The target was the nucleotidyltransferase AbiEii toxin of a type IV toxin-antitoxin system from Granulicella aggregans, possibly a single domain of it.

Target sequence: MDPYDIALCKLKRDNDRDFQDMLFLARTTPFDLEVFEQRYREELRPYLFGSVGEADLTFARWMEAIKEDRGKAED

Starting antibody Fv: VH: EVQLVESGGGLVQPGGSLRLSCAASGYTSSIIYTHWVRQAPGKGLEWVARVNLILLTASYNQKFKGRFTLSVDNSKNTAYLQMNSLRAEDTAVYYCARNNLDWWGQGTLVTVSS VL: DIQMTQSPSSLSASVGDRVTITCRSSQSLSGSLSVWGLHWYQQKPGKAPKLLIYTISNLASGVPSRFSGSGSGTDFTLTISSLQPEDFATYFCSQLAILPYTFGQGTKVEIK

Structure prediction before any mutation:
């Protein structure tokens, strides 16, 4: 199971530890945020039906936090 | 459901300091970011700062040039905005908001006046 | 910093009118990692802003379908198809794509 499949499963579930697991995954694999966004838009989002709004907001805050983590590492 | 309650506002003279609090209750595990946004009377909205509650990192609007500092007490689900060297133009209602600015508290008024 | 400019600054309208508010950003918001940054808020006197539309065109939970959003690049629009009494408020756009986050100056919608 590739890292993006794992990330999408965690995003769909979004329980107490899922973001921290996601952050660990993003730090320990060559995790490309453009690929993750493409996979979200193409492979998960079309199948979320009545929960799309919540998932979009979760996705947005996860992407922002991962970008922040990567920016802090460069400092 | 999350609830956000600001406190700590009041009247202060120029050059003074205040510490604002944003206490969260309810389903707080959904909160990654807490922001401060202010609104001067009769004016628009101005983003002040945010803190990442997981990374414990903060980002600031540089307009405030180090006068404002965010901190967090995760054991109390509370974020703090320390405001120093206050000026008349800092007079505003200060709101806290979560994540994508998708949920806001009711605000606390800070008045800086002689 | 990205400047957000709204038009008009205020308008008067009657119940049932179609209302259109525009928001222009000083830089394009359509980059591939500019995820989810253009939002609209409603604020009534004495109250905090309330999220109305997120990510250009998506209705926040509980928002009536008479509200819609559209746009791309630098130009964005909020439309109220048939104005209701509870819609008289001030509306703000925002960008949450690039720090520091910024808001439009607001558009006050008043009863004619």
């Amino acid at each position: 199971m590739d890292p993006y499949d794992i990330a999408l499963c965690k995003l769909k579930r979004d329980n107490d530890r899922d973001f921290q697991d996601m952050l660990f995954l993003a730090r320990t694999t060559p995790f490309d945020l453009e690929v993750f966004e493409q996979r979200y838009r193409e492979e998960l989002r079309p199948y979320l039906f009545g929960s799309v709004g919540e998932a979009d907001l979760t996705f947005a805050r996860w992407m922002e936090a991962i970008k922040e983590d990567r920016g802090k590492a460069e400092d | 459901e999350v609830q956000l309650v600001e406190s700590g506002g009041g009247l202060v003279q120029p050059g003074g300091s205040l510490r604002l609090s944003c206490a969260a209750s309810g389903y707080t595990s959904s909160i990654i970011y807490t922001h401060w946004v202010r609104q001067a009377p009769g004016k628009g909205l101005e983003w002040v700062a945010r803190v990442n509650l997981i990374l414990l990192t903060a980002s600031y609007n540089q307009k405030f040039k180090g006068r404002f500092t965010l901190s967090v007490d995760n054991s109390k689900n509370t974020a703090y905005l320390q405001m120093n060297s206050l000026r008349a133009e800092d007079t505003a209602v200060y709101y806290c908001a979560r994540n994508n600015l998708d949920w806001w508290g009711q605000g606390t008024l800070v008045t800086v006046s002689s | 910093d990205i400047q957000m400019t709204q038009s008009p600054s205020s308008l008067s309208a009657s119940v049932g009118d179609r209302v259109t508010i525009t928001c222009r950003s000083s830089q394009s918001l359509s980059g591939s990692l500019s995820v989810w940054g253009l939002h609209w808020y409603q604020q009534k006197p004495g109250k905090a802003p309330k999220l109305l539309i997120y990510t250009i065109s998506n209705l926040a939970s509980g928002v009536p379908s008479r509200f819609s959003g559209s746009g791309s690049g630098t130009d964005f629009t909020l439309t109220i198809s048939s104005l209701q009494p509870e819609d008289f408020a001030t509306y703000f756009c925002s960008q949450l794509a690039i720090l520091p986050y910024t808001f439009g100056q607001g558009t006050k919608v008043e009863i004619k």

All structures and outcomes described here were predicted by a model, and none has been tested experimentally.

## Mutant 1: H:S59I

H:S59I was predicted to impair binding severely. (H: and L: mark the antibody's heavy and light chains, each numbered sequentially; residues without a prefix belong to the target.) In the parent, the best design so far, this CDR-H2 serine only grazed E68, and the mutant could not be placed reliably on the target. A branched hydrocarbon may be unwelcome beside a carboxylate, although so marginal a contact hardly explains the loss.

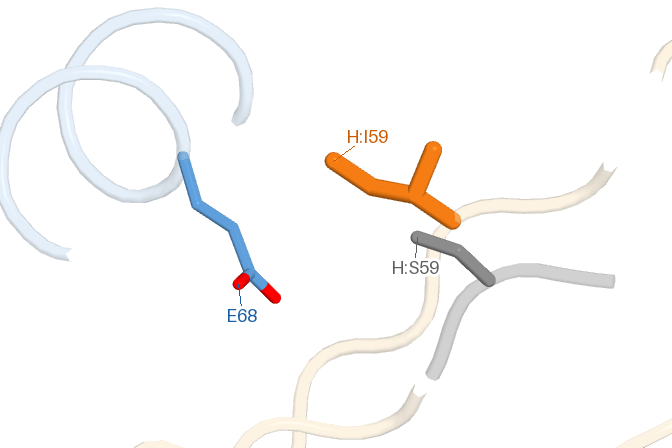
H:S59I near E68, with the old side chain in gray, the new one in orange and the target in blue. Dashes in these pictures mark polar contacts in a single prediction; a bond that most other predictions lack is treated as absent in the text.

## Mutant 2: H:R50N

H:R50N ranked far worse than the parent. The CDR-H2 arginine had lain against E64 and formed salt bridges with both E64 and E68, whereas the mutant had no dependable binding mode. Asparagine is short and neutral, so it probably could neither reach these glutamates nor offset their charge.

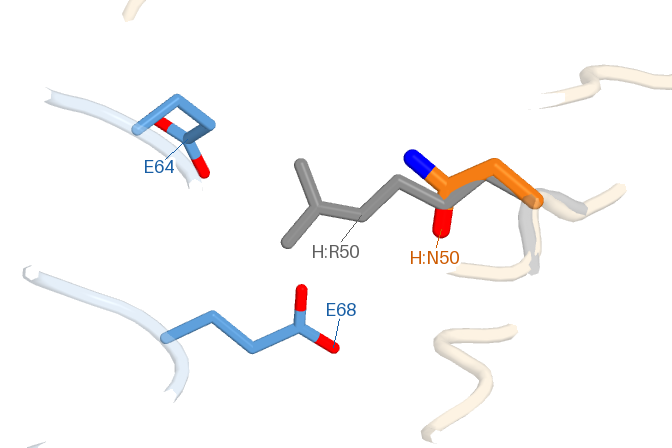
H:R50N laid onto the parent's pose, with E64 and E68.

## Mutant 3: H:S30D

H:S30D left predicted binding essentially unchanged. The CDR-H1 serine made only glancing contact with R61, and the aspartate turned this into a salt bridge. The new attraction may have been offset by the cost of drawing a charge away from water. The starting design remained the parent.

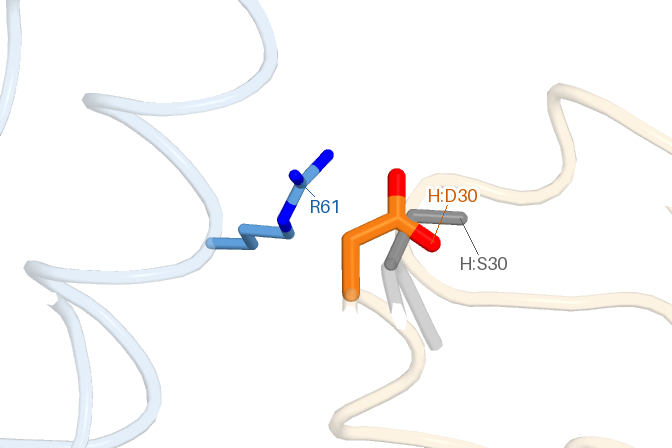
H:S30D beside R61.

## Mutant 4: L:W36G

L:W36G was predicted to improve binding and became the new parent. The CDR-L1 tryptophan had rested against Y40, R41, D56, F59 and A60, while glycine kept no persistent contact. Elsewhere, H:S29 came to lie against D14, and L:L33 against F59. The bulky ring may have held the antibody in a less favorable position, which its removal allowed to relax.

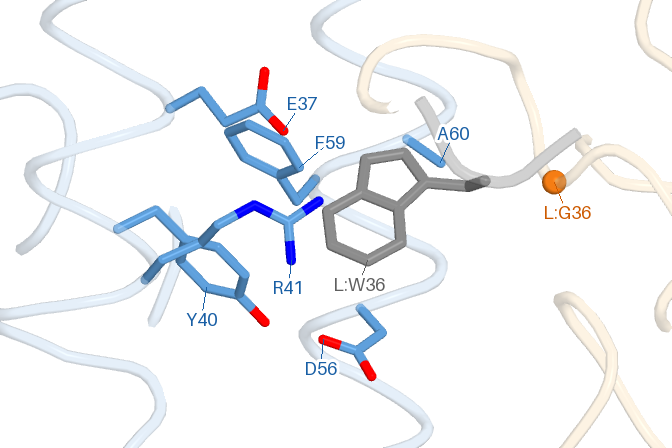
L:W36G with E37, Y40, R41, D56, F59 and A60.

## Mutant 5: H:I31N

With H:I31N, the design ranked better, and the mutation was carried forward. The CDR-H1 isoleucine had no lasting contact with the target, and asparagine merely brushed D16. The larger change was next door, where H:S30 gained hydrogen bonds to R61 and W62 and, through its backbone, to D14. The benefit was therefore probably indirect, with the polar residue favoring a loop conformation that presented the serine well.

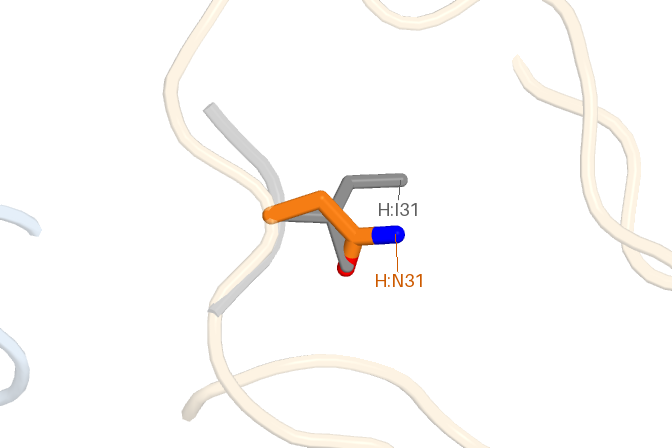
H:I31N, with no target residue close enough to be drawn.

## Mutant 6: H:S30D in the new background

Made in the parent carrying L:W36G + H:I31N, H:S30D was predicted to impair binding sharply. The serine now hydrogen-bonded to D14, R61 and W62, with further bonds from its backbone to D14 and R61. With aspartate, the model found no trustworthy arrangement of the complex. A substitution tolerated at a loosely engaged position had apparently become disruptive in a close-fitting one, where a carboxylate would lack the hydroxyl's donor hydrogen and could repel D14.

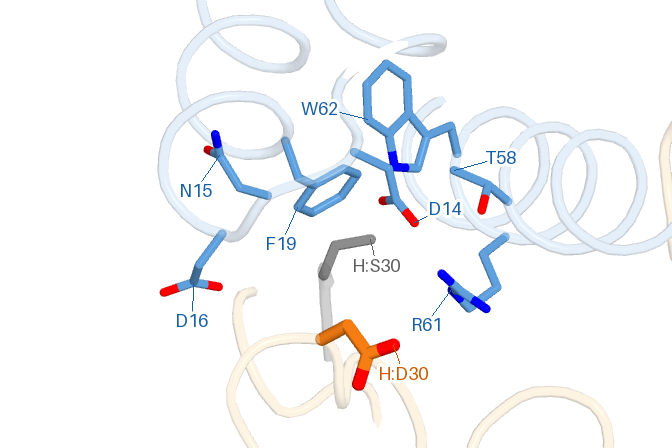
H:S30D among D14, N15, D16, F19, T58, R61 and W62.

## Mutant 7: H:Y33W

H:Y33W ranked worse than the parent. The CDR-H1 tyrosine lay over E64 and A65 and hydrogen-bonded to E68 and the A65 backbone. Tryptophan retained most of this and reached R61, but lost the bond to A65. Although H:N31, H:N52 and H:T57 gained contacts, H:S30 lost hydrogen bonds to D14 and R61, suggesting that the larger ring displaced the loop.

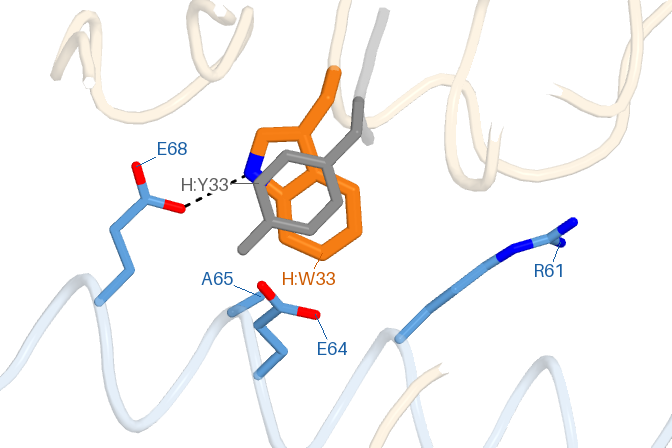
H:Y33W with R61, E64, A65 and E68.

## Mutant 8: H:N52R

Predicted binding was impaired by H:N52R. The CDR-H2 asparagine had hydrogen-bonded to E68; arginine formed a salt bridge there, leaned on A65 and bonded to the R61 backbone. However, the antibody shifted on the target, and H:S30 lost bonds to D14 and R61 as CDR-H1 made new contacts with D16 and F19. The charge suited the site, but the longer side chain seemed to fit only at the expense of the existing arrangement.

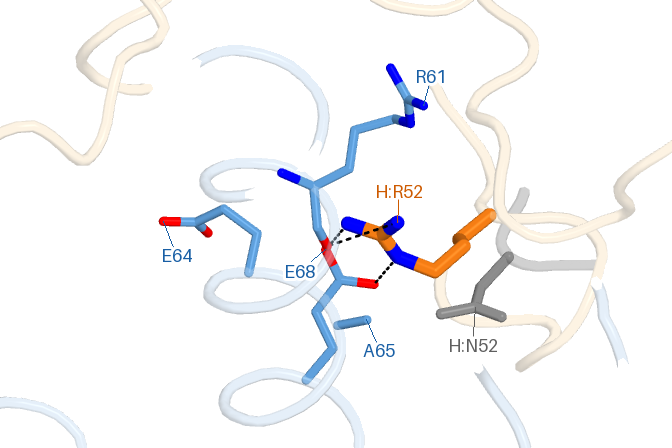
H:N52R with R61, E64, A65 and E68.

## Mutant 9: L:Y54R

L:Y54R ranked far below the parent. This framework tyrosine covered G53, D56 and L57, whereas arginine touched G53, E54 and L57 without forming a salt bridge. Across the interface, H:Y33 exchanged its contact with E64 for one with R61. Despite the nearby acids, a flat aromatic ring appeared to suit this stretch of helix better than a flexible cation.

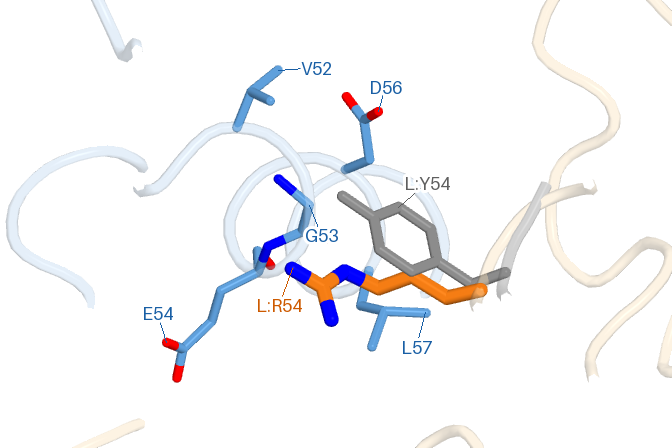
L:Y54R with V52, G53, E54, D56 and L57.

## Mutant 10: H:Y33H

A large loss of binding was predicted for H:Y33H. Histidine kept the hydrogen bond to E68 but gave up the tyrosine's close fit over E64 and A65 and its bond to the A65 backbone. H:N52 gained some contact with E68. Together with the tryptophan mutant, this suggested that bonding to E68 was insufficient, and that tyrosine had the size and hydroxyl placement to satisfy the whole site.

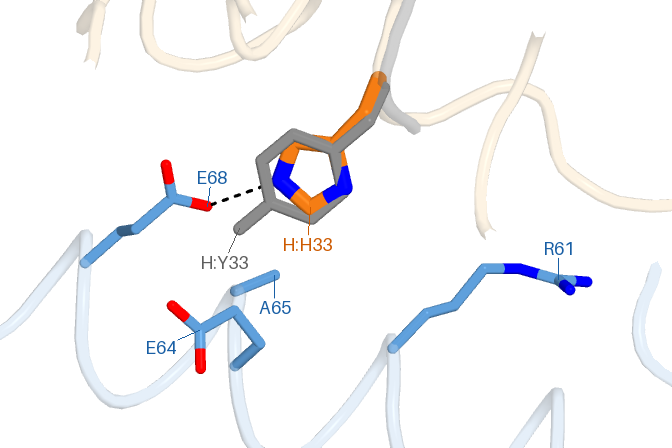
H:Y33H with R61, E64, A65 and E68.

## Mutant 11: H:N100W

The H:N100W mutant ranked much worse. Like the CDR-H3 asparagine it replaced, tryptophan touched L57 and hydrogen-bonded to its backbone, and it also extended to A60 and R61. Meanwhile, H:S30 lost its bond to W62 and its backbone bond to D14, and H:Y33 lost its nonpolar contact with E64. The indole may have acted as a wedge that loosened CDR-H1.

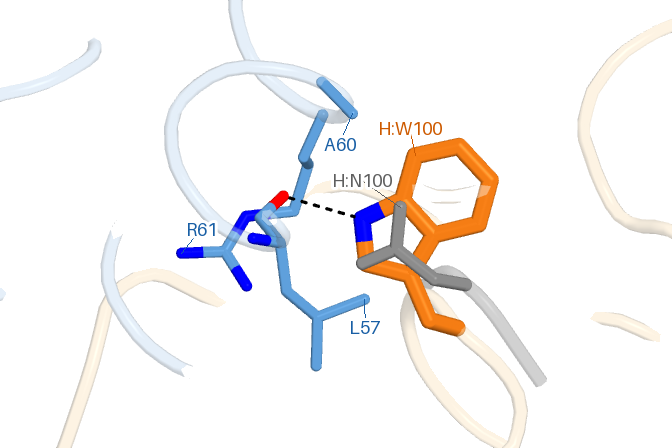
H:N100W with L57, A60 and R61.

## Mutant 12: H:S30Y

H:S30Y was predicted to impair binding greatly. Tyrosine lay against D14 and preserved the backbone bond to R61, but the serine's other hydrogen bonds disappeared, and a new contact between H:S29 and D16 did not compensate. The ring presumably carried its hydroxyl too far out to serve the compact site formed by D14, R61 and W62.

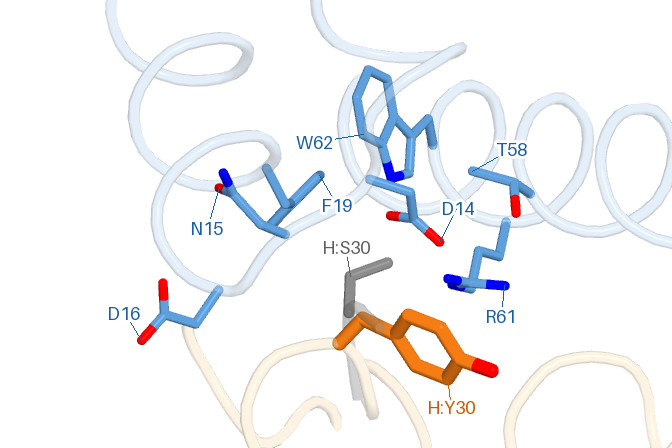
H:S30Y among D14, N15, D16, F19, T58, R61 and W62.

## Mutant 13: H:L55Y

H:L55Y also ranked far worse. The CDR-H2 leucine had rested on E68 and D69, with its backbone hydrogen-bonded to K72. Tyrosine left E68 and K72, reached L23 and R27, and hydrogen-bonded to R27 and D69. These contacts looked reasonable and did not readily explain the result, although leaving E68 and K72 may have been costly.

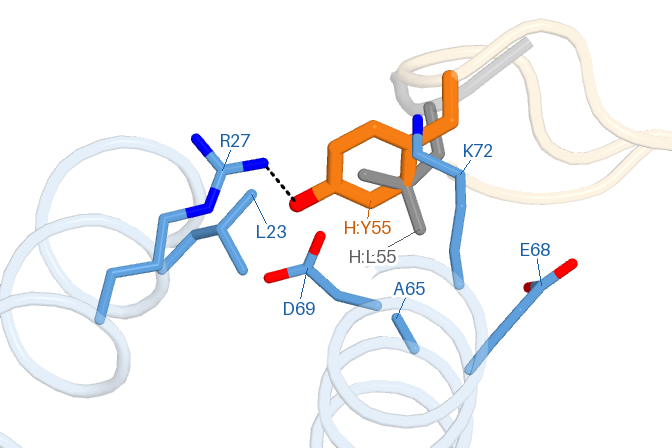
H:L55Y with L23, R27, A65, E68, D69 and K72.

## Mutant 14: H:R50Y

H:R50Y brought a severe predicted impairment of binding. The arginine's salt bridges to E64 and E68 were no longer possible, and the position of the antibody became uncertain. Since a small amide and a large aromatic residue had fared alike here, the missing feature was most likely a positive charge on a long side chain.

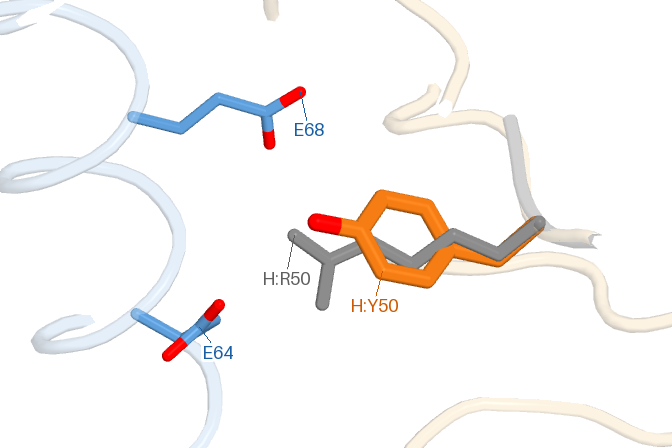
H:R50Y laid onto the parent's pose, with E64 and E68.

## Mutant 15: L:L33I

L:L33I ranked better and was adopted as the parent. The CDR-L1 leucine had by then only skimmed E37 and K67, whereas isoleucine settled against R45 and D56. Its neighbor L:S34 gained a hydrogen bond to E37, contact with F59 and a backbone bond to K67. Because the two residues are isomers, shape was the likely cause: branching closer to the backbone may have reoriented the loop so that both positions engaged the target.

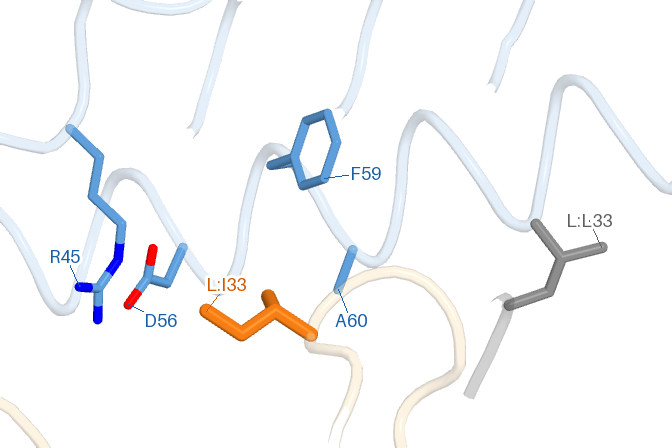
L:L33I with R45, D56, F59 and A60, the parent being laid onto the mutant's pose.

## Mutant 16: H:S30T

Though chemically conservative, H:S30T was predicted to impair binding markedly. Threonine kept a hydrogen bond to D14 and the backbone bond to R61, and it added contact with F19 and a bond to the N15 backbone. It lost the serine's remaining bonds, including that to W62, while H:N100 lost its bond to the L57 backbone. As with aspartate and tyrosine, the engaged site seemed unable to accommodate more than a serine.

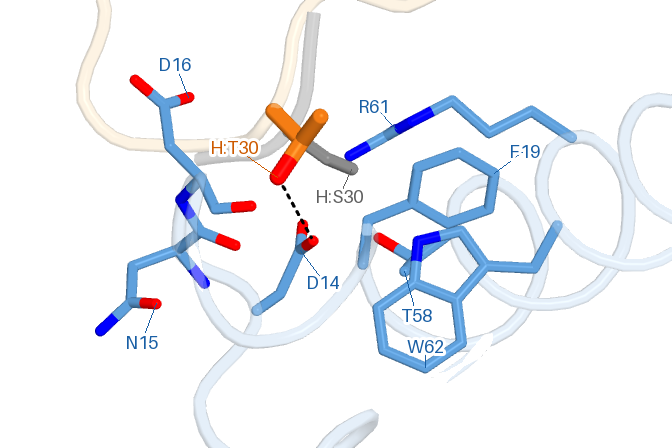
H:S30T among D14, N15, D16, F19, T58, R61 and W62.

## Mutant 17: H:I32T

H:I32T ranked worse and was not retained. The CDR-H1 isoleucine had nestled against F19, R61 and A65. Threonine still touched F19 and hydrogen-bonded to R61, but no longer reached A65. Despite new contacts from H:S30, H:Y33 and H:T57, H:S30 lost its bond to W62 and its backbone bonds to D14 and R61. The larger, nonpolar isoleucine probably helped to seat the loop.

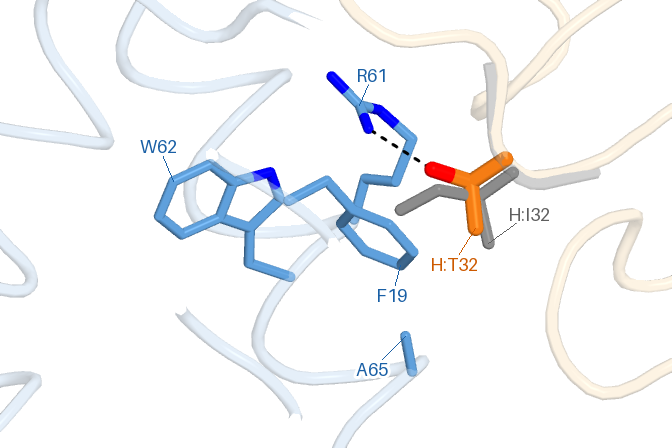
H:I32T with F19, R61, W62 and A65.

## The final design and the target's preferences

The best design carried L:W36G + H:I31N + L:L33I. It ranked far better than the starting design, and its interface was predicted with confidence.

Final sequence: VH: EVQLVESGGGLVQPGGSLRLSCAASGYTSSNIYTHWVRQAPGKGLEWVARVNLILLTASYNQKFKGRFTLSVDNSKNTAYLQMNSLRAEDTAVYYCARNNLDWWGQGTLVTVSS VL: DIQMTQSPSSLSASVGDRVTITCRSSQSLSGSISVGGLHWYQQKPGKAPKLLIYTISNLASGVPSRFSGSGSGTDFTLTISSLQPEDFATYFCSQLAILPYTFGQGTKVEIK

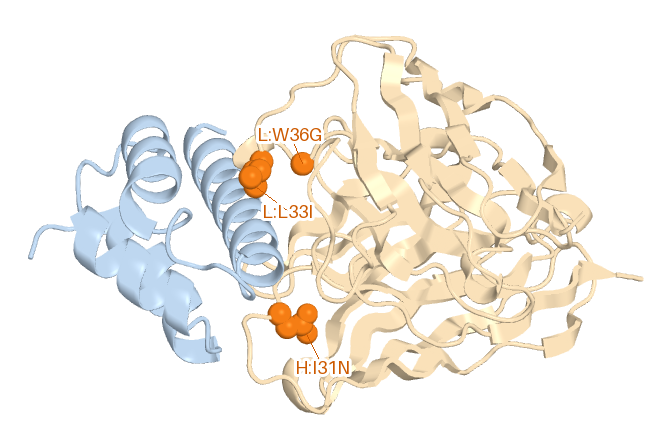
The final complex, with the target in pale blue, the antibody in pale orange and side chains that differ from the start as orange spheres.

The predictions favored a heavy chain that met the acidic pair E64 and E68 with arginine at H:50 and tyrosine at H:33, supported by short hydrogen-bonding residues at H:52 and H:57. Serine was preferred at H:59 and leucine at H:55. In CDR-H1, they favored serine at H:30 for D14, R61 and W62, asparagine beside it at H:31, and nonpolar isoleucine at H:32 against F19, R61 and A65. Around L57, the preferred residues were a compact asparagine at H:100 and an aromatic tyrosine at L:54. CDR-L1 fared best with glycine at L:36 and isoleucine at L:33, with L:S32 and L:S34 bonding to E37.

The predictions argued against removing the charge at H:50, resizing the ring at H:33, or adding bulk at H:30, H:52, H:55 or H:100. New contacts at the mutated residue were a poor guide, especially when they came at the expense of the hydrogen bonds of H:S30. What the modelled target favored was an intact heavy-chain core, with changes in CDR-H1 and CDR-L1 that let neighboring residues engage.